Engineer: The target is large ribosomal subunit protein uL30: MSKTKEGTIKVKLVRSLIGIPEKQRRIVRALGLRKLNKIRIHKDTSSIRGMITKVNHLVIVERDKK

The starting nanobody, numbered sequentially rather than by an antibody scheme: QVKLEESGGGLVQAGGSLRLSCAASGRTSSLNQMGWFRQTPGKERELVAAIFWSDGGTHYADSVKGRFTISRDNAKSTVYLQMNSLKPEDTAVYYCAALFKGEVDYYWGPGTQVTVSS

A model of the two together, with the target as the first chain:
């Protein structure tokens, strides 16, 4: 299991937000994911990881290559 | 202990078909998604297809839409990739990937070579 490494994490929104609780929609928006297939690259921090895990049924996480 | 076991790769002529399989063991009650990525030497590993474990929803890379189909056997924690109308540019090592609830890093299989010759 990879933990806390200085780097980036790429997140893509691939599921509709229709019918999704507002708390989860707020997290998706905070990640910068406003449209289907939108991709955002974030610094890999515990805060970002925590947000992603709460919406990981809506996204694909793609690591940048090293 | 998580283990991913891939099978089904090989050599095939352009226009042919292959079916990849990947069985997950360990922690399978907390699976979030499984899928397939591929990589050619000197290039980034790229998503091919994914399936979400809660409802079976799927997502495909544009380059494979209409040619590849991802499916699952939920009871066996196994994902399949049916690859039809194969092209030489599909040649790559195909990696099974699994993501578990509460995590953001994929577990990866060892990879299986798919080679499409003209």
């Amino acid at each position: 299991m990879s933990k806390t490494k200085e780097g980036t994490i790429k997140v893509k929104l691939v599921r509709s937000l229709i019918g999704i609780p507002e708390k989860q929609r707020r997290i998706v928006r905070a990640l910068g994911l406003r449209k289907l297939n939108k991709i955002r690259i974030h610094k890999d921090t515990s805060s970002i990881r925590g947000m992603i895990t709460k919406v990981n049924h809506l996204v694909i996480v793609e690591r940048d290559k090293k | 202990q998580v283990k991913l076991e891939e099978s089904g790769g090989g050599l095939v002529q352009a226009g042919g078909s292959l079916r990849l399989s990947c069985a997950a063991s360990g922690r399978t009650s907390s699976l979030n998604q499984m899928g397939w990525f591929r990589q050619t030497p000197g290039k980034e590993r790229e998503l091919v297809a994914a399936i979400f474990w809660s409802d079976g929803g799927t997502h495909y890379a544009d380059s494979v839409k209409g040619r590849f189909t991802i499916s699952r056997d939920n009871a066996k924690s196994t994902v399949y990739l049916q690859m039809n109308s194969l092209k030489p540019e599909d040649t790559a090592v195909y990696y099974c990937a699994a993501l578990f609830k509460g995590e953001v890093d994929y577990y990866w299989g060892p990879g299986t070579q798919v080679t499409v010759s003209s």

Analyst: All structures and binding changes here are computed predictions, not laboratory measurements.

Engineer: What is the expected effect of the binder edits p.Asp55Gly/p.Tyr106Phe?

Analyst: Binding is expected to fall sharply. In the starting binder, Asp55 in CDR2 forms a salt bridge with target Arg15, while Tyr106 in CDR3 rests against target Val61 and hydrogen-bonds to its backbone. The mutant cannot be placed reliably, so neither edit can be singled out.

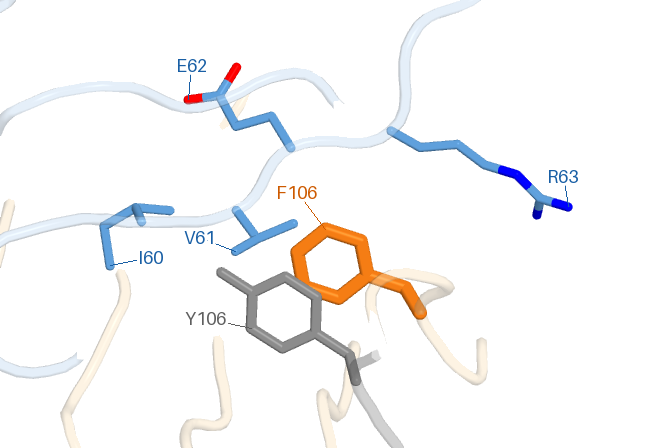
Binder edit p.Tyr106Phe, old side chain gray and new orange, with target Ile60, Val61, Glu62 and Arg63 in blue. Each close-up shows one of several predicted models, with close polar atoms joined by dashes; the description keeps to bonds found in a majority of the models.

Engineer: Would p.Gly102Asp/p.Glu103Asp strengthen the grip?

Analyst: No, predicted binding stays roughly where it is. Both CDR3 positions only graze the target around Thr53 and Asn56, before and after, so the new carboxylates probably have little to engage. The starting design remains the current lead.

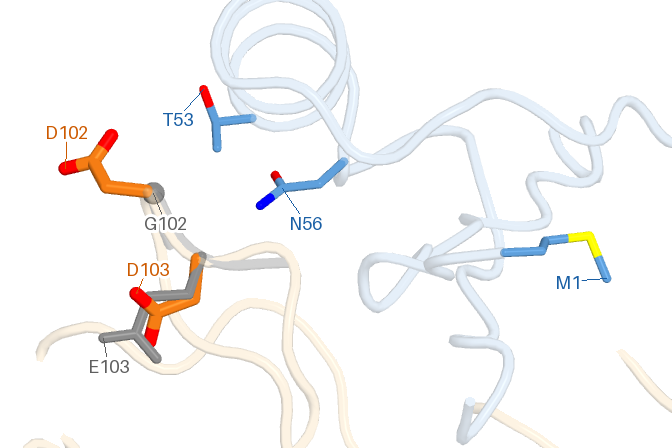
Edits p.Gly102Asp/p.Glu103Asp with target Thr53 and Asn56.

Engineer: Does p.Phe52Asp/p.Val104Trp bind less well than the current lead?

Analyst: Yes, far less well in the prediction, with no dependable pose. Binder Phe52 normally lies against target Val14, Arg15 and His57, and binder Val104 against target Arg49 and Ile52. Replacing a ring with a small acid may remove packing, and tryptophan may be too bulky.

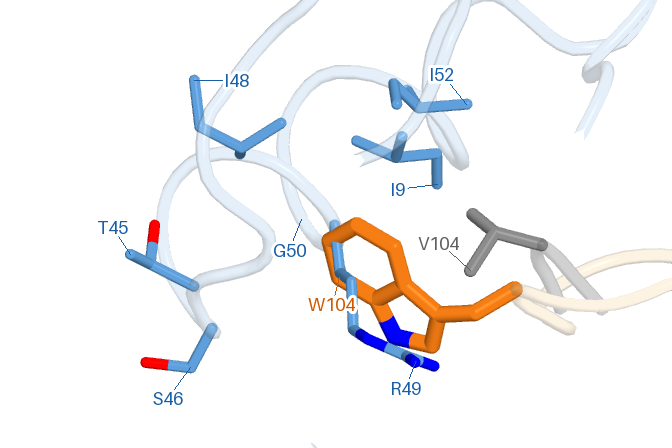
Edit p.Val104Trp, overlaid on the earlier pose, with target Ile9, Arg49 and Ile52.

Engineer: What should p.Phe52Met/p.Glu103Val/p.Val104Asp do to binding?

Analyst: It is expected to diminish binding greatly. The binder trades a rigid ring for a flexible chain at 52, loses a peripheral charge at 103 and gains one at 104. Without a trustworthy pose, the contacts cannot say which matters.

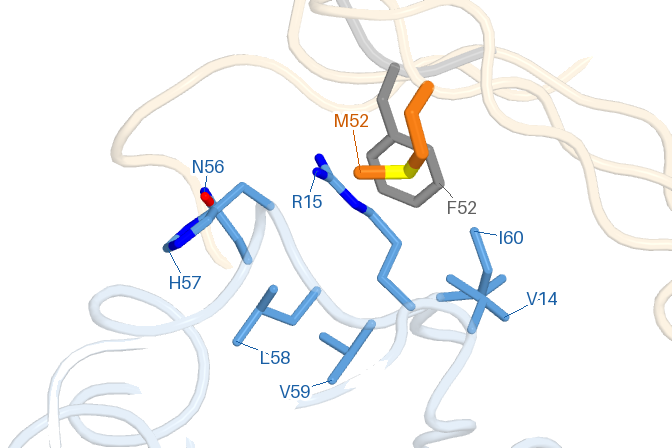
Edit p.Phe52Met with target Val14, Arg15 and His57.

Engineer: Would p.Lys101Ser/p.Val104Asp tighten the hold?

Analyst: No, modelled binding is about the same, so neither edit is kept. Binder Asp104 retains valine's packing and adds contact with target Thr53, salt bridges to Arg49 and Arg63, and a hydrogen bond from its own backbone to Arg63. Binder residue 101 skims target Asn56 either way. The cost of stripping water from aspartate may offset these gains.

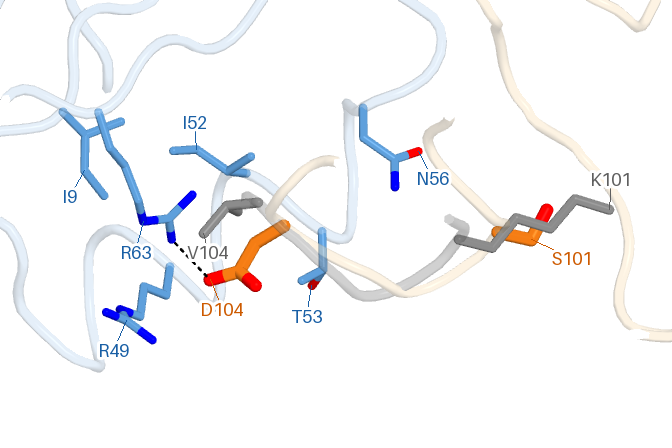
Edits p.Lys101Ser/p.Val104Asp with target Arg49, Thr53, Asn56 and Arg63.

Engineer: Is p.Phe52Glu/p.Phe100Leu/p.Asp105Glu a weaker binder than the current lead?

Analyst: Yes, it is predicted to be much weaker, and its placement is uncertain. Binder Phe100 hardly meets the target, but Asp105 pairs with target Arg49 and Arg63. Lengthening that acid could disturb the pairing, and losing the binder's Phe52 ring is again a suspect.

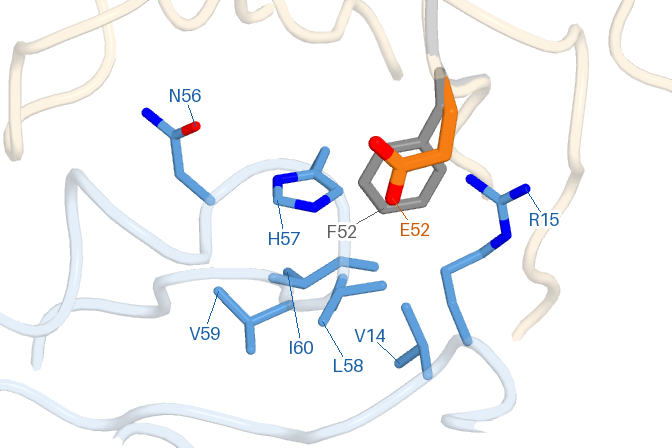
Edit p.Phe52Glu, overlaid on the earlier pose, with target Val14, Arg15 and His57.

Engineer: What effect is expected from p.Gly102Tyr/p.Tyr106Phe?

Analyst: It is expected to enhance binding, and this mutant becomes the current lead. Without its hydroxyl, binder residue 106 gives up its hydrogen bond and packing at target Val61 and settles against the hydrophobic Ile60. Binder Tyr102, like the glycine, only brushes target Thr53 and Asn56, though it may stiffen the loop. Either edit could be responsible.

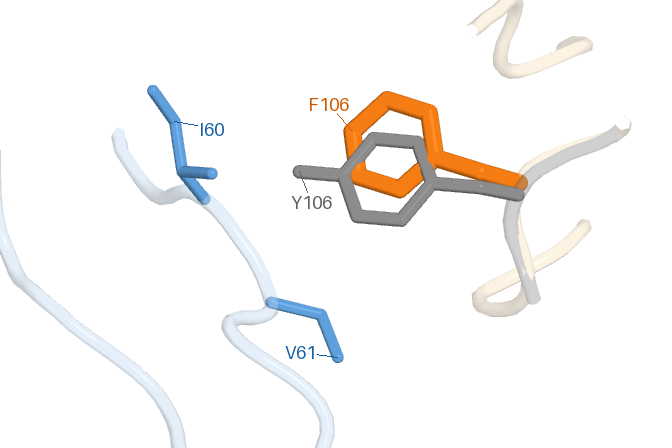
Edit p.Tyr106Phe with target Ile60 and Val61.

Engineer: Would p.Gln33Thr/p.Phe100Ile/p.Asp105Pro strengthen the grip?

Analyst: No, the predicted grip weakens greatly. Binder Gln33 in CDR1 hydrogen-bonds to the target backbone at Asn56 and Val59, which threonine seems too short to reach. Uncharged Pro105 loses the binder's salt bridges to target Arg49 and Arg63, while binder position 100 loses only a glancing contact.

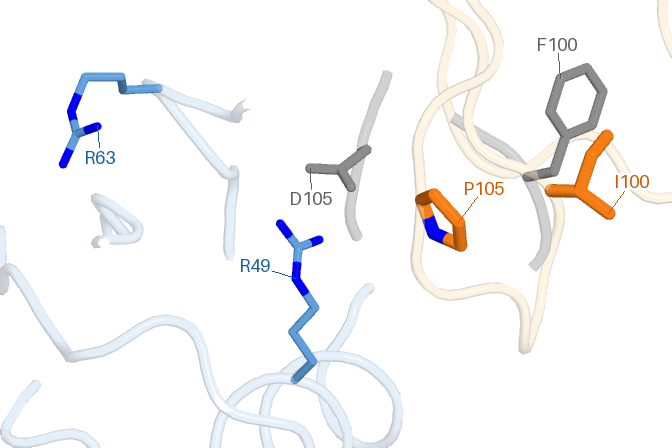
Edits p.Phe100Ile/p.Asp105Pro with target Arg49 and Arg63.

Engineer: Does p.Phe52Tyr/p.Gly57Ser/p.Val104Ile bind less well than the current lead?

Analyst: Yes, computed binding is far poorer. Each edit enlarges a binder residue: 52 against target Val14, Arg15, His57 and Ile60, 57 at the edge of target Arg15, and 104 against target Arg49 and Ile52. Crowding is possible, but no reliable pose shows it.

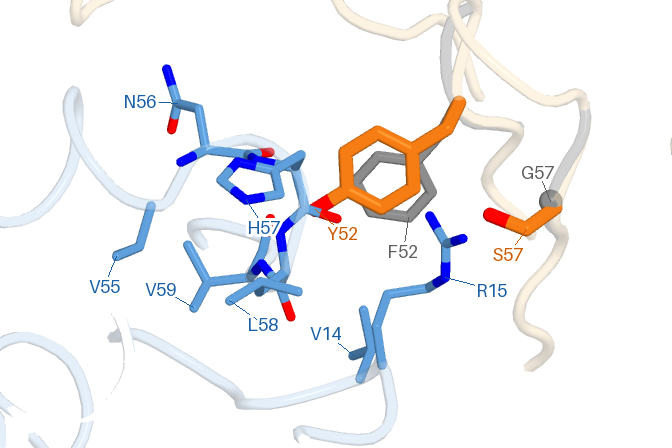
Edits p.Phe52Tyr/p.Gly57Ser, overlaid on the earlier pose, with target Val14, Arg15 and His57.

Engineer: How is p.Phe52Tyr/p.Gly57Arg expected to affect binding?

Analyst: A large drop is expected, with no settled pose. The new arginine might repel target Arg15, or CDR2 may need glycine's backbone freedom, which would also fit the serine mutant. Both carry binder Tyr52, however, so the cause stays open.

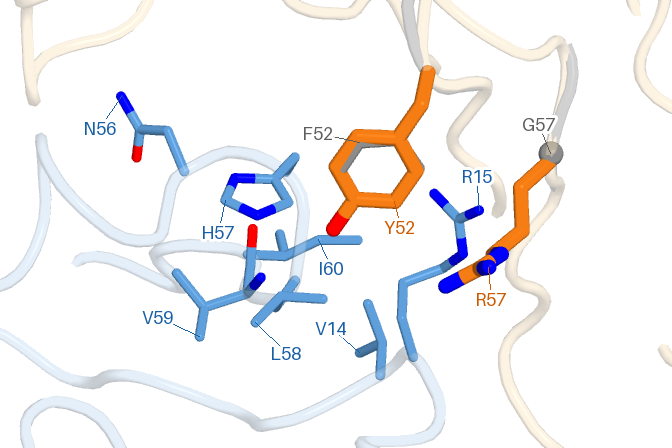
Edits p.Phe52Tyr/p.Gly57Arg, overlaid on the earlier pose, with target Arg15, His57 and Ile60.

Engineer: Would p.Asn32Tyr/p.Asp105Glu hold the target more firmly?

Analyst: No, the modelled hold weakens. Binder Tyr32 keeps contact with target Asn56 and adds packing on His57 and a hydrogen bond to its backbone. But binder Glu105, though still paired with target Arg49, loses Arg63 and approaches the negatively charged Asp44. The longer acid's poorer fit plausibly outweighs the gains.

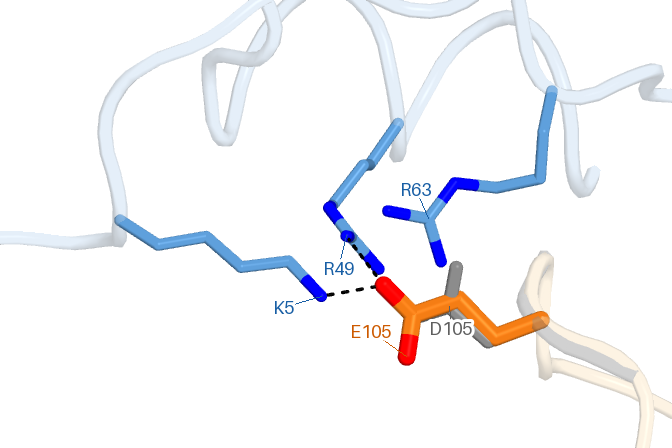
Edit p.Asp105Glu with target Lys5, Arg49 and Arg63.

Engineer: Does p.His59Leu/p.Leu99Ile bind less well than the current lead?

Analyst: Yes, it is predicted to bind far less well. Binder His59 sits against target Val14 and Ile60, while binder Leu99 scarcely reaches target Asn56. Leucine might seem suited to that hydrophobic pair, but the mutant has no credible pose, and the contacts leave the loss unexplained.

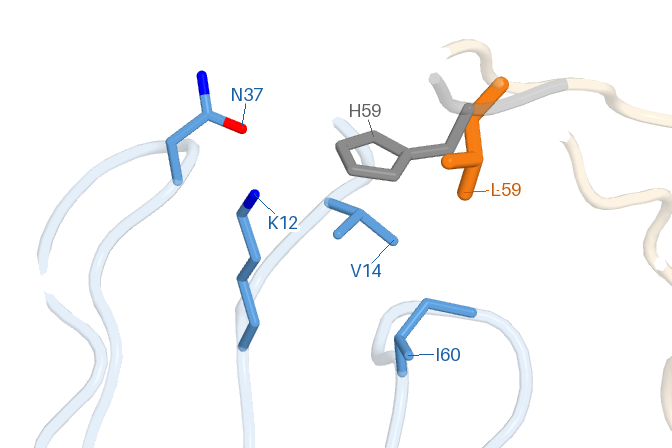
Edit p.His59Leu with target Lys12, Val14 and Ile60.

Engineer: What is the expected effect of p.Gln33Val/p.Phe52Tyr?

Analyst: Binding is expected to diminish sharply, and the pose is unresolved. Valine's side chain cannot replace the hydrogen bonds from binder Gln33 to the target backbone. That fits the threonine mutant, although the accompanying tyrosine prevents a clean attribution.

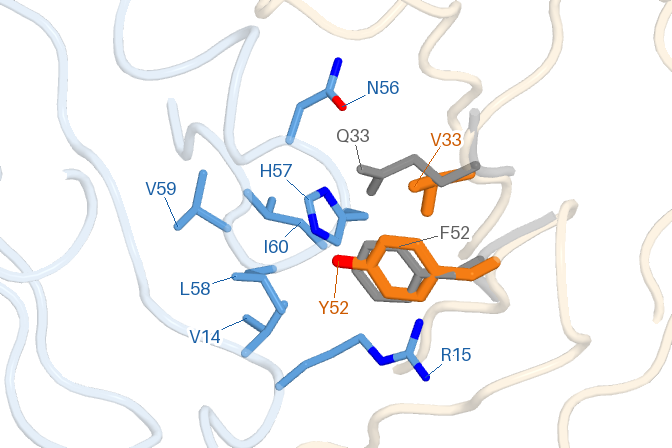
Edits p.Gln33Val/p.Phe52Tyr with target Asn56, His57 and Val59.

Engineer: Would p.Asn32Leu/p.Phe52Tyr/p.Phe106Trp strengthen the grip?

Analyst: Yes, predicted binding strengthens, making this the current lead. Binder Tyr52 leaves target Val14 and Ile60 for Asn56 and Val59, hydrogen-bonding to the latter's backbone. Binder Trp106, whose ring carries a donor, exchanges packing on target Ile60 for a hydrogen bond to the Val61 backbone. Binder Leu32 keeps contact with target Asn56, and binder Tyr102 now engages target Thr53. Tyrosine at 52 is therefore tolerated in some combinations.

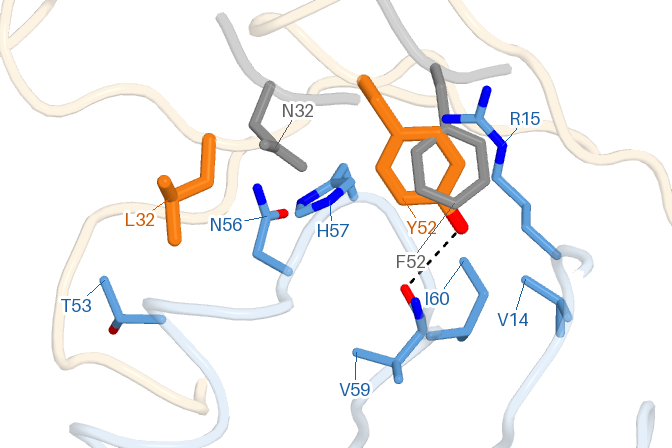
Edits p.Asn32Leu/p.Phe52Tyr with target Arg15, Asn56, His57 and Val59.

Engineer: Does p.Tyr52Phe/p.Asp55Val bind less well than the current lead?

Analyst: No, it is predicted to bind better, and both edits carry forward. The binder's restored Phe52 loses the hydrogen bond but lies against target Arg15, His57 and Ile60. Binder Val55 trades the salt bridge with target Arg15 for packing on His57. That bridge appears dispensable here, perhaps because valine offers a nonpolar surface that the earlier glycine lacks.

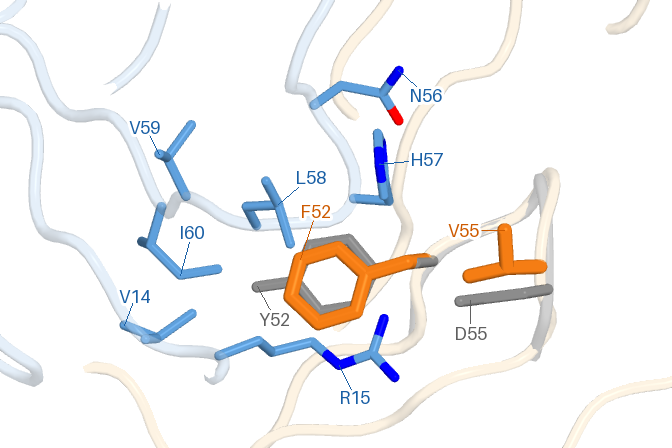
Edits p.Tyr52Phe/p.Asp55Val with target Arg15, His57 and Ile60.

Engineer: What should p.Gln33Ser/p.Tyr102Asp/p.Val104Ile do to binding?

Analyst: It is expected to reduce binding greatly, and the binder shifts position. Its Ser33 loses glutamine's bonds to the target backbone. Binder Tyr102 rests on target Gly50 and Thr53 and bonds through its own backbone to Arg49 and Thr53, whereas aspartate merely grazes Thr53. Binder Ile104 keeps valine's contacts and adds target Ile52, so it seems the least likely cause.

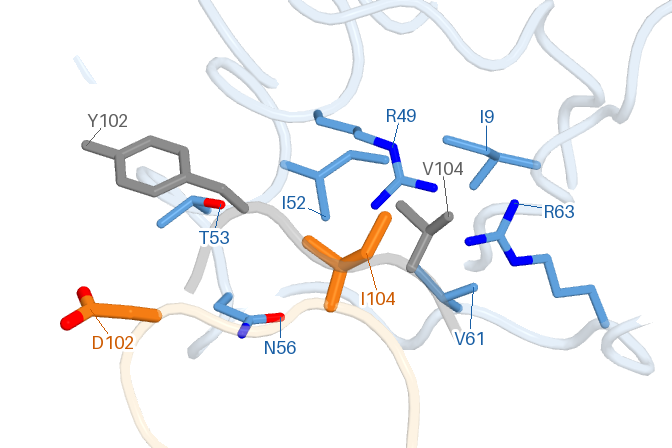
Edits p.Tyr102Asp/p.Val104Ile with target Ile9, Arg49, Ile52 and Thr53.

Engineer: Would p.Lys101Gly/p.Tyr102Val/p.Val104Gly tighten the hold?

Analyst: No, the computed hold is far weaker, and the pose moves. Binder positions 101 and 102 lose their packing on target Thr53. Binder Gly104 makes a backbone hydrogen bond to target Arg63 but has no side chain to cover Ile9, Arg49 and Val61, and binder Asp105 loses its salt bridge. Two added glycines may also loosen CDR3.

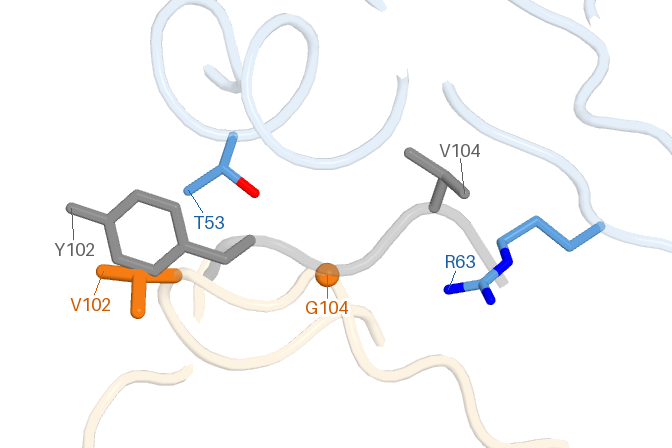
Edits p.Tyr102Val/p.Val104Gly, with the old binder overlaid on the new pose, beside target Thr53 and Arg63.

Engineer: Which design comes out best overall?

Analyst: The one carrying p.Asn32Leu/p.Asp55Val/p.Gly102Tyr/p.Tyr106Trp, predicted to bind far better than the start, with a confidently modelled interface: QVKLEESGGGLVQAGGSLRLSCAASGRTSSLLQMGWFRQTPGKERELVAAIFWSVGGTHYADSVKGRFTISRDNAKSTVYLQMNSLKPEDTAVYYCAALFKYEVDWYWGPGTQVTVSS

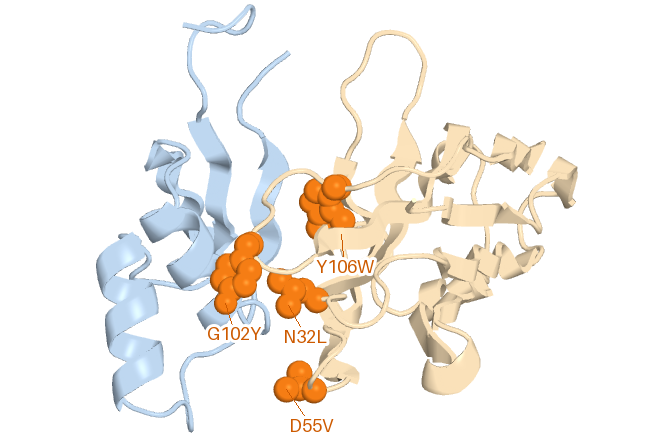
The whole final complex, target pale blue and binder pale orange, with side chains that differ from the start as orange spheres.

Engineer: What does this target want from a binder?

Analyst: The predictions favor hydrogen bonds to its exposed backbone, surrounded by nonpolar packing. Binder Gln33 reaches the target backbone at Asn56 and Val59, and binder Trp106 reaches it at Val61. An aromatic ring at binder position 52, with Val55 and His59, covers the target patch of Val14, Arg15, His57 and Ile60. Binder Leu32 meets target Thr53 and Asn56, while framework Phe37 and Leu47 meet target Glu62 and Ile60.

In CDR3, they favor Tyr102 against the target helix at Gly50 and Thr53, a compact side chain at 104, where aspartate is also tolerated, and a short acid at 105 facing target Arg63.

They disfavor binders that shorten Gln33, lose the ring at 52, replace Gly57 or His59, lengthen or remove the acid at 105, or strip CDR3 of its packing side chains. Because every mutant combines edits, these preferences are inferences from combinations.